The starting design is a nanobody modelled against a putative acyl carrier protein from Actinomycetes, with CDR1 and CDR3 resting on a largely helical surface. The structures are computer-generated and the binding effects predicted from them, not measured.

Target: MEDRIIAIVLAHTSLGAAGTVLGNDTDLWAAGMSSVHSVNVMMAVEDEFDIEFPEELLTRATFTSVASIAAAVRSQSADVAMASA

Starting nanobody: QVQLQESGGGLVQAGGSLRLSCAASGRTLRYYTIGWFRQAPGKEREFVAAISWSSGSTKYVDSVKGRFTISRDNSKNTVYLEMNSLKPEDTAVYYCGAGANLVFPGLSDDDVDYWGQGTQVTVSS

A model of the two together, with the target as the first chain:
Amino acid sequence: MEDRIIAIVLAHTSLGAAGTVLGNDTDLWAAGMSSVHSVNVMMAVEDEFDIEFPEELLTRATFTSVASIAAAVRSQSADVAMASA
Amino acid sequence: QVQLQESGGGLVQAGGSLRLSCAASGRTLRYYTIGWFRQAPGKEREFVAAISWSSGSTKYVDSVKGRFTISRDNSKNTVYLEMNSLKPEDTAVYYCGAGANLVFPGLSDDDVDYWGQGTQVTVSS
């Protein structure tokens, strides 16, 4: 999961172009992710994992790192499965 | 890519009302907060009101609370600012702006990614 999220961040931000090494805990905002980049990352994560984040997860904290994005995705995959049941 | 178009500005007497519209277009609107800002002659642009596109949560600057109402119509991709009990001090160019939900609640024009062209509101005594 985290590897897929890293790929999304590299594809939708300029972080990879600067030679920045992205770890799961890298602070994406401090590394230079812009407001526009964050929208592209949010949209790509939702498409990749076939989820729709609720408003309480569309926060700066959720999108601070690959690890925090992954935790949010896992919470929604479980919620989606429960809702379908 | 978000595009914003303001309308509804004009000349009104003190105590009067106007409704501004901000028509938004773009495929990513659900991730944005839409806000109204205003700039009076010789002053810096200041925050007026904002509404989150996804949640509908609103915020207002204290000077307009109880007089201005921000709302949205998701079917028309339009945000409205209903301005009541207008004062000469409300005279300004009003801009709508869009910033990502993650940063826009900071309520600063530095957090705005896309601006409209502005619409003039003039309140005469």

Numbering is sequential along each chain rather than by an antibody scheme. In the binder's CDR1, Thr28, Tyr31 and Tyr32 cover a hydrophobic patch formed by target Val39, Met42 and Met43, while binder Arg30 pairs with target Glu46 and Glu52. In CDR3, Leu102 nestles among target Trp29, Met42, Thr59 and Phe63. Each step modifies the reference, meaning the best design so far, and is compared with it.

We begin with p.Tyr32Asp + p.Ser54Lys. Tyr32 leans on target Val39, and Ser54 grazes target Glu55 and Leu58. Predicted affinity declines, so the reference stays. The variant cannot be placed reliably; putting a carboxylate beside a valine may be costly, but neither substitution is isolated.

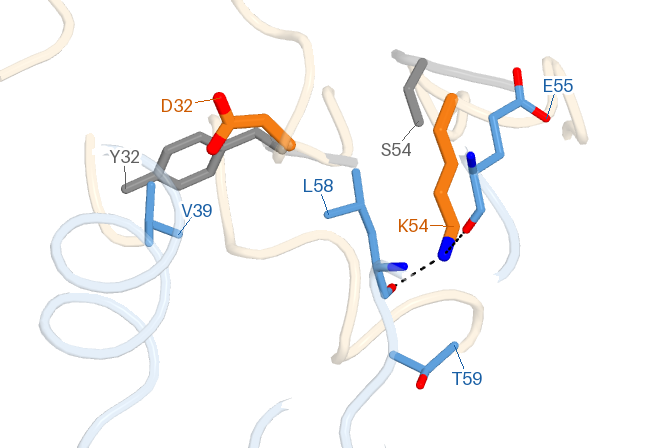
The p.Tyr32Asp + p.Ser54Lys sites, with old side chains gray, new ones orange, and target Val39, Glu55, Leu58 and Thr59 blue. Only one of the repeated predictions is pictured each time, with dashes for its possible hydrogen bonds; the discussion ignores those that don't recur across predictions.

Next is p.Tyr31Trp + p.Ser55Gly. Tyr31 covers the hydrophobic patch and hydrogen-bonds to target Glu46; Ser55 skims target Glu55. Predicted affinity stays about level, and the pair is not kept. The pose is uncertain, so we cannot tell whether tryptophan takes over the tyrosine's packing.

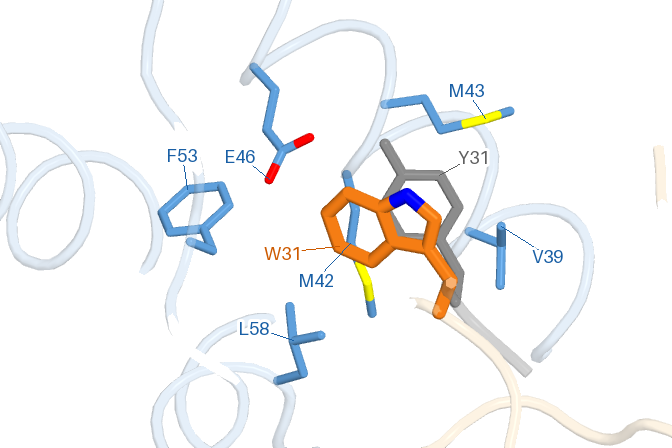
The p.Tyr31Trp site with target Val39, Met42, Met43 and Glu46.

In p.Asp111Asn, the original CDR3 aspartate only brushes target Ser35. The prediction is parity, leaving the reference unchanged. Asparagine makes the same faint contact, suggesting that the charge matters little in this pose.

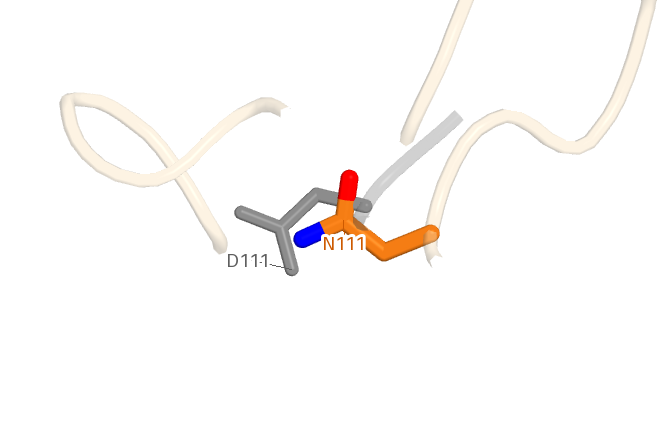
A close-up of p.Asp111Asn, with no target residue near enough to draw.

With p.Ser52Thr + p.Asp113Ser, Ser52 in CDR2 starts without a steady partner, while Asp113 sits against target Val36. The pair is predicted to improve binding and becomes the reference. Thr52 still lacks a partner, Ser113 only grazes target Val36, and binder Asp111 gains a hydrogen bond to target Ser35. That bond, or removing a charge beside valine, may help, though neither substitution can claim the credit alone.

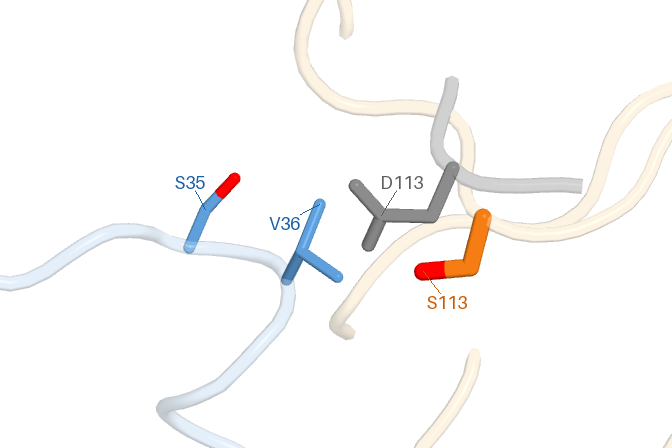
The p.Asp113Ser site with target Ser35 and Val36.

Now consider p.Thr28Ile + p.Arg30Val. Thr28 contacts target Met43; Arg30 forms salt bridges with target Glu46 and Glu52 and hydrogen-bonds to the backbone of target Phe53. This binder is predicted to underperform the reference by far and is dropped. No dependable pose emerges. Valine cannot make arginine's polar interactions, a plausible cause.

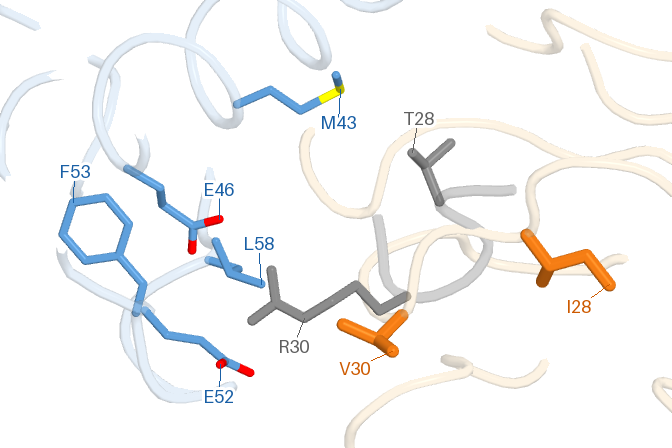
The p.Thr28Ile + p.Arg30Val variant overlaid on the earlier pose, with target Met43, Glu46, Glu52 and Phe53.

The pair p.Arg30Trp + p.Leu102Tyr replaces that same arginine and the leucine seated among target Trp29, Met42, Thr59 and Phe63, whose backbone also bonds to that of target Arg60. Computed affinity declines steeply from the reference. Without a trustworthy pose, lost salt bridges and an overcrowded pocket both remain possible explanations.

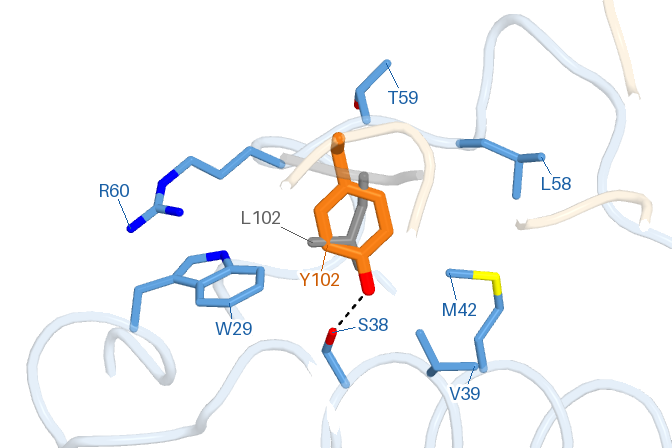
The p.Leu102Tyr site with target Trp29, Met42, Thr59 and Arg60.

The substitution p.Leu102Arg changes only that pocket leucine. Predicted affinity sinks far below the reference, and the variant finds no settled position. Presumably this mostly nonpolar pocket cannot repay the cost of stripping water from a charged side chain.

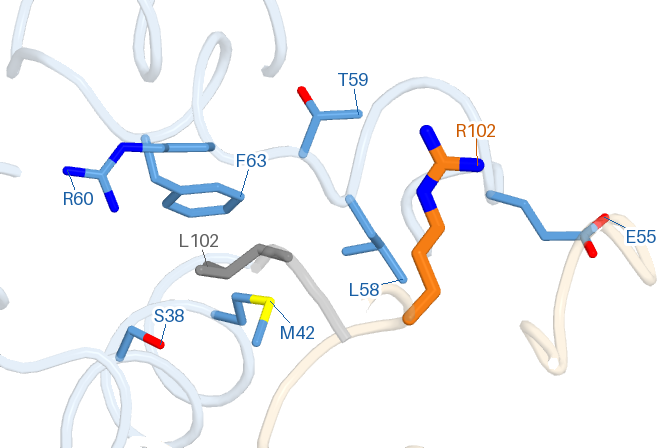
The p.Leu102Arg variant overlaid on the earlier pose, with target Met42, Thr59, Arg60 and Phe63.

In p.Tyr31Arg + p.Ala100Val, the outgoing tyrosine covers the hydrophobic patch and the alanine abuts target Ser35. The prediction is a large affinity loss. The complex is too uncertain to interpret, and either added charge or added bulk could be responsible.

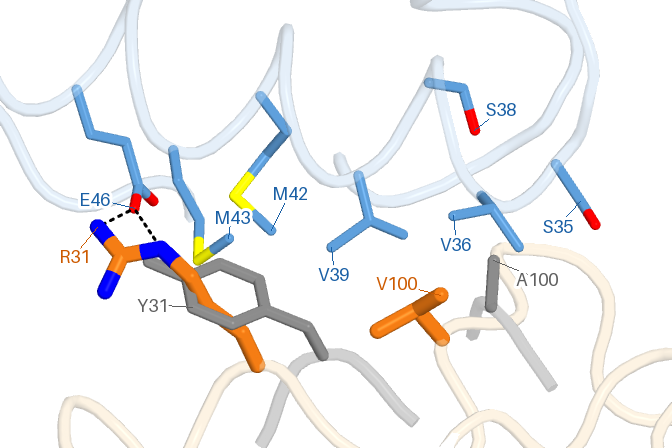
The p.Tyr31Arg + p.Ala100Val sites with target Ser35, Val39, Met42, Met43 and Glu46.

On its own, p.Tyr31Arg replaces the ring lying across target Val39, Met42, Met43 and Glu46. It is predicted to impair binding severely, again without a reliable pose, so it suffices for a large loss. Although target Glu46 offers an opposite charge, the nonpolar surroundings probably matter more.

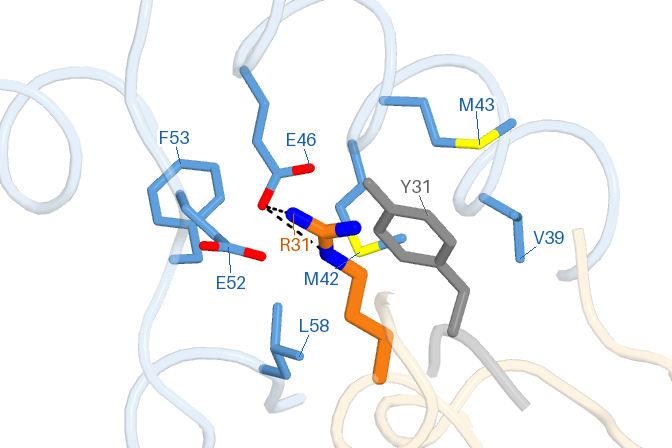
The p.Tyr31Arg site with target Val39, Met42, Met43 and Glu46.

Next, p.Thr28Ser + p.Tyr31Leu alters the threonine against target Met43 and the same tyrosine, hydrogen-bonded to target Glu46. This binder is predicted to outperform the reference and replaces it. Ser28 just brushes target Met43, while Leu31 meets target Met43, Glu46 and Leu58. Binder Arg27 now lies against target Met43 and forms a salt bridge with target Asp47. The tyrosine's hydrogen bond appears dispensable, and together the smaller side chains may let CDR1 settle more favorably.

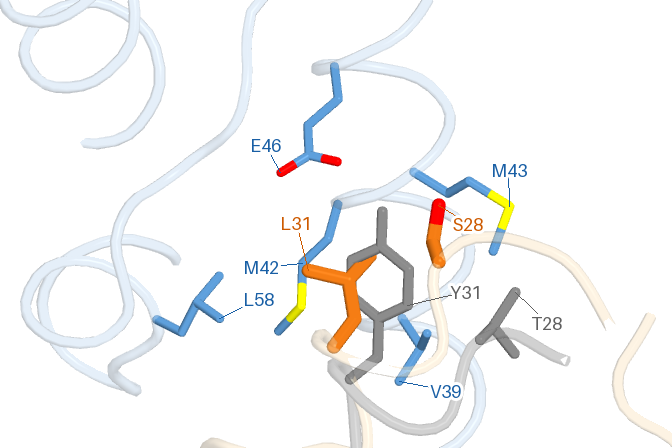
The p.Thr28Ser + p.Tyr31Leu sites with target Val39, Met42, Met43, Glu46 and Leu58.

The pair p.Arg27Leu + p.Leu102Met changes that newly engaged arginine and the leucine now touching target Trp29, Met42 and Thr59. Predicted affinity declines, and the reference stands. Leu27 has no steady contact, Met102 additionally reaches target Ser38 and Phe63, and binder Leu31 trades target Glu46 for target Val39. Losing the salt bridge may outweigh the wider packing, or flexible methionine may itself carry a cost.

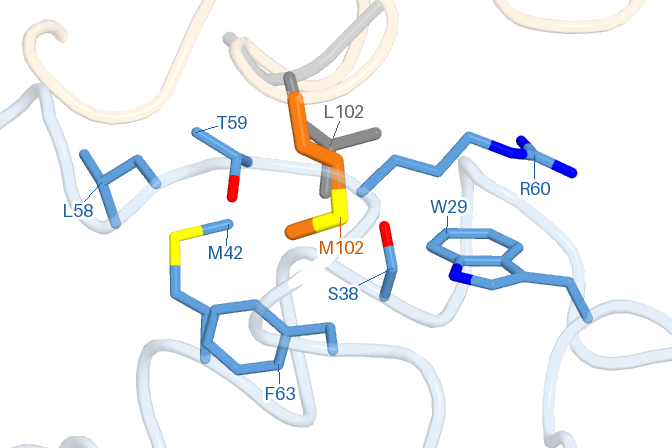
The p.Leu102Met site with target Trp29, Ser38, Met42, Thr59 and Phe63.

In p.Arg30Gln + p.Ser55His, Arg30 starts out bridging target Glu46 and Glu52, and Ser55 by now hydrogen-bonds to target Glu55 through both backbone and side chain. Modelled affinity falls far below the reference, with no credible placement. Glutamine is polar but neutral, so the missing charge may matter, though the histidine confounds that reading.

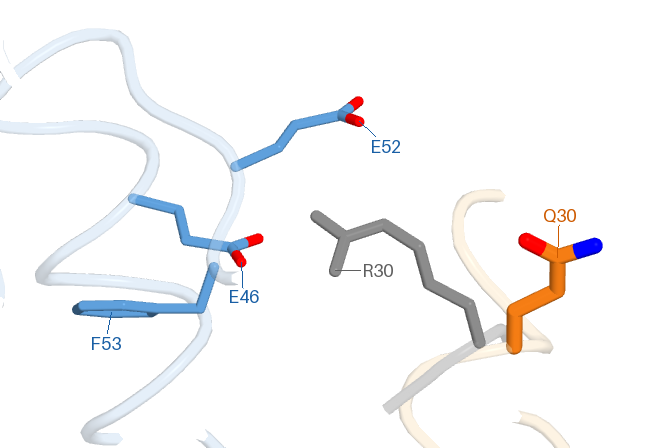
The p.Arg30Gln substitution overlaid on the earlier pose, with target Glu46, Glu52 and Phe53.

With p.Ser28His + p.Ser55His, one outgoing serine skims target Met43 and the other bonds to target Glu55. A large affinity loss is predicted. Yet His28 rests on target Met43, and His55 keeps the hydrogen bonds while adding packing. Elsewhere, binder Arg27 loses its packing with target Met43, as does binder Leu31 with target Glu46. These contacts do not readily explain so large a drop.

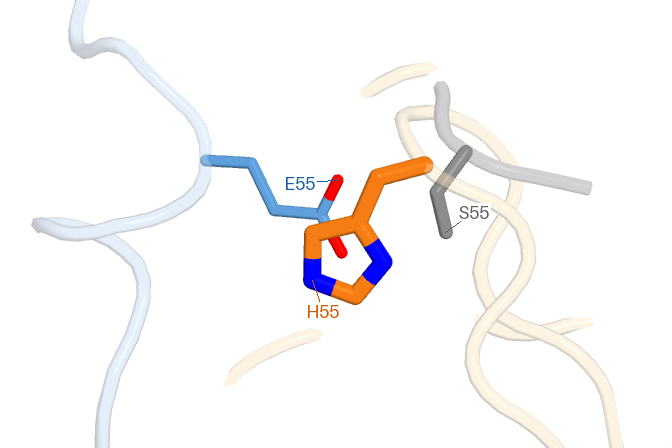
The p.Ser55His site with target Glu55.

Then comes p.Leu31His + p.Ser55His, replacing the leucine against target Met43, Glu46 and Leu58 and the serine bonded to target Glu55. The pair is expected to impair binding greatly, and its pose is unresolved. Polar histidine may suit the hydrophobic patch poorly, but p.Ser55His, shared with the previous two steps, is also suspect.

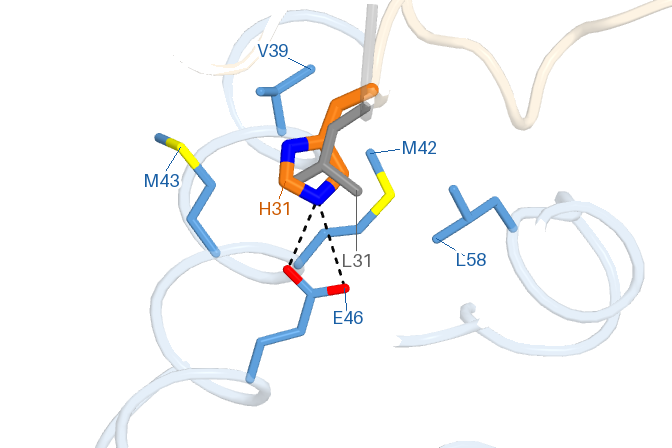
The p.Leu31His site with target Val39, Met42, Met43, Glu46 and Leu58.

In p.Tyr32Asp + p.Val103Arg, the tyrosine leans on target Val39 and the valine lightly meets target Ser35. This binder is predicted to fall far short of the reference and cannot be positioned with confidence. As in the first step, trading an aromatic contact for a charge may contribute.

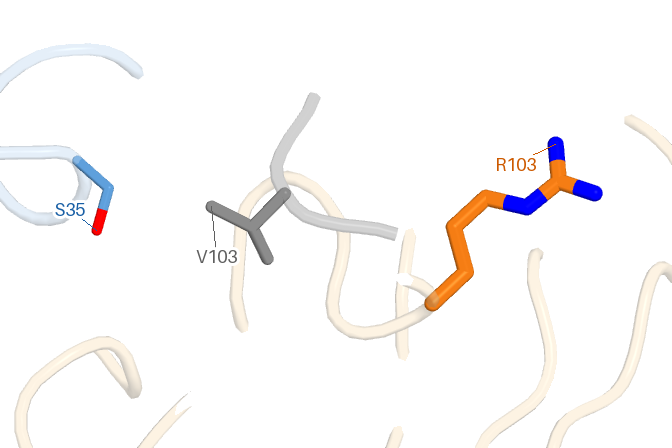
The p.Val103Arg substitution overlaid on the earlier pose, with target Ser35.

The pair p.Tyr32Trp + p.Val103Asn revisits those neighbors of target Val39 and Ser35. Computed affinity declines sharply from the reference, and no clear pose results. Tryptophan may be too large, or binder Val103 may support its loop's shape; this step cannot separate the two.

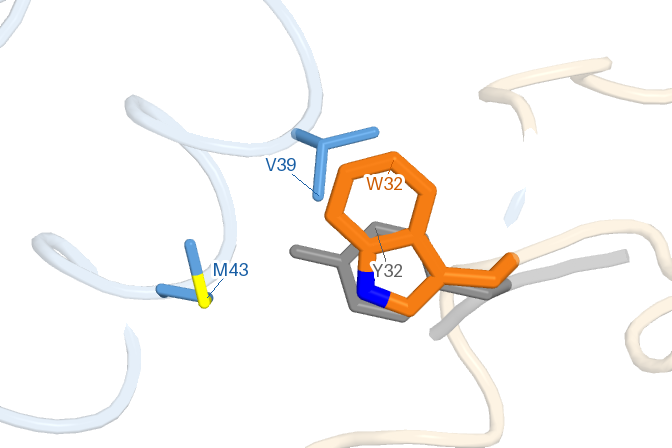
The p.Tyr32Trp site with target Val39 and Met43.

The substitution p.Asn101Ile replaces a CDR3 asparagine that scarcely reaches target Glu55 and Leu58. Predicted affinity rises far above the reference, and the change is kept. Ile101 fits against target Met42, Glu55 and Leu58. Binder Thr52 gains contact with target Glu55 and binder Leu102 with target Phe63, while binder Leu31 leaves target Glu46. The branched hydrocarbon probably fills underused space, extending the hydrophobic center.

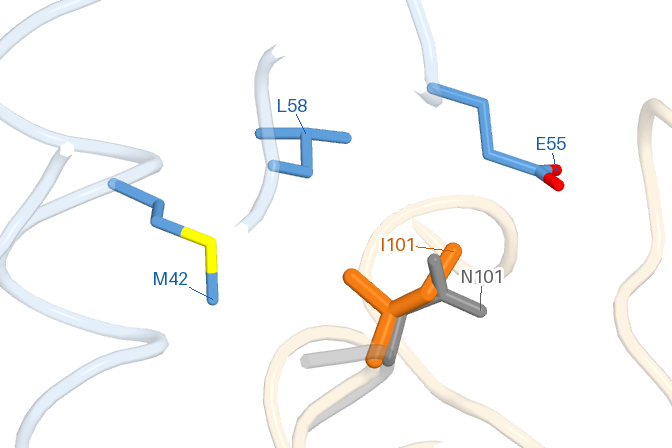
The p.Asn101Ile site with target Met42, Glu55 and Leu58.

In p.Ser55Tyr, the outgoing serine bonds to target Glu55 through backbone and side chain. The prediction is parity, so serine stays. Tyr55 retains the backbone bond, lies against target Glu55 and hydrogen-bonds to target Glu56, apparently an even exchange. Bulk alone therefore seems unlikely to explain the His55 variants.

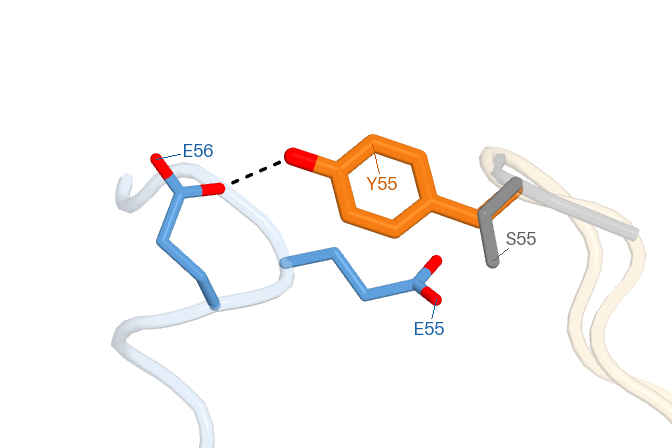
The p.Ser55Tyr site with target Glu55 and Glu56.

The best design overall carries p.Thr28Ser + p.Tyr31Leu + p.Ser52Thr + p.Asn101Ile + p.Asp113Ser. Its interface is confidently modelled, and it is predicted to bind far better than the start.

Final nanobody: QVQLQESGGGLVQAGGSLRLSCAASGRSLRLYTIGWFRQAPGKEREFVAAITWSSGSTKYVDSVKGRFTISRDNSKNTVYLEMNSLKPEDTAVYYCGAGAILVFPGLSDDDVSYWGQGTQVTVSS

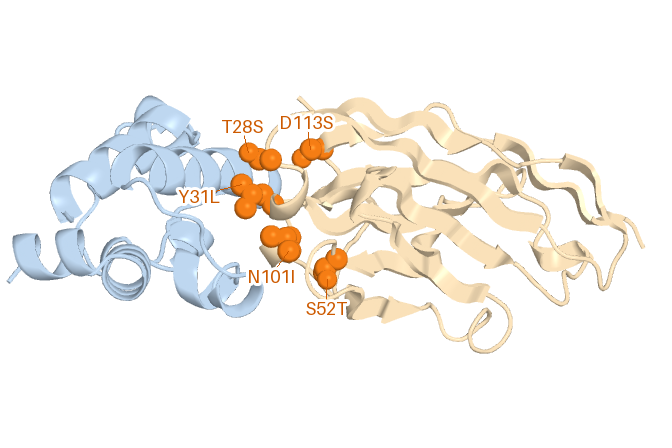
The final complex, with the target pale blue, the binder pale orange and the changed side chains as orange spheres.

Against this target, the predictions favor an aliphatic center: binder Leu31 on target Met42, Met43 and Leu58, binder Ile101 on target Met42 and Leu58, and binder Leu102 in the pocket by target Trp29 and Phe63. Binder Tyr32 covers target Val39 alongside them. Of the retained substitutions, only p.Asn101Ile has its benefit isolated.

Around that center, they favor complementary polar groups: positively charged binder Arg30 at target Glu46 and Glu52, hydrogen bonds from binder Thr52 and Ser55 to target Glu55, and another from binder Asp111 to target Ser35. Binder position 55 also accepts tyrosine, and binder Arg27 may be worth preserving.

The predictions most clearly disfavor arginine at binder positions 31 and 102. They also caution against replacing binder Arg30 or Tyr32, or introducing histidine at binder position 55, although those warnings rest only on paired substitutions.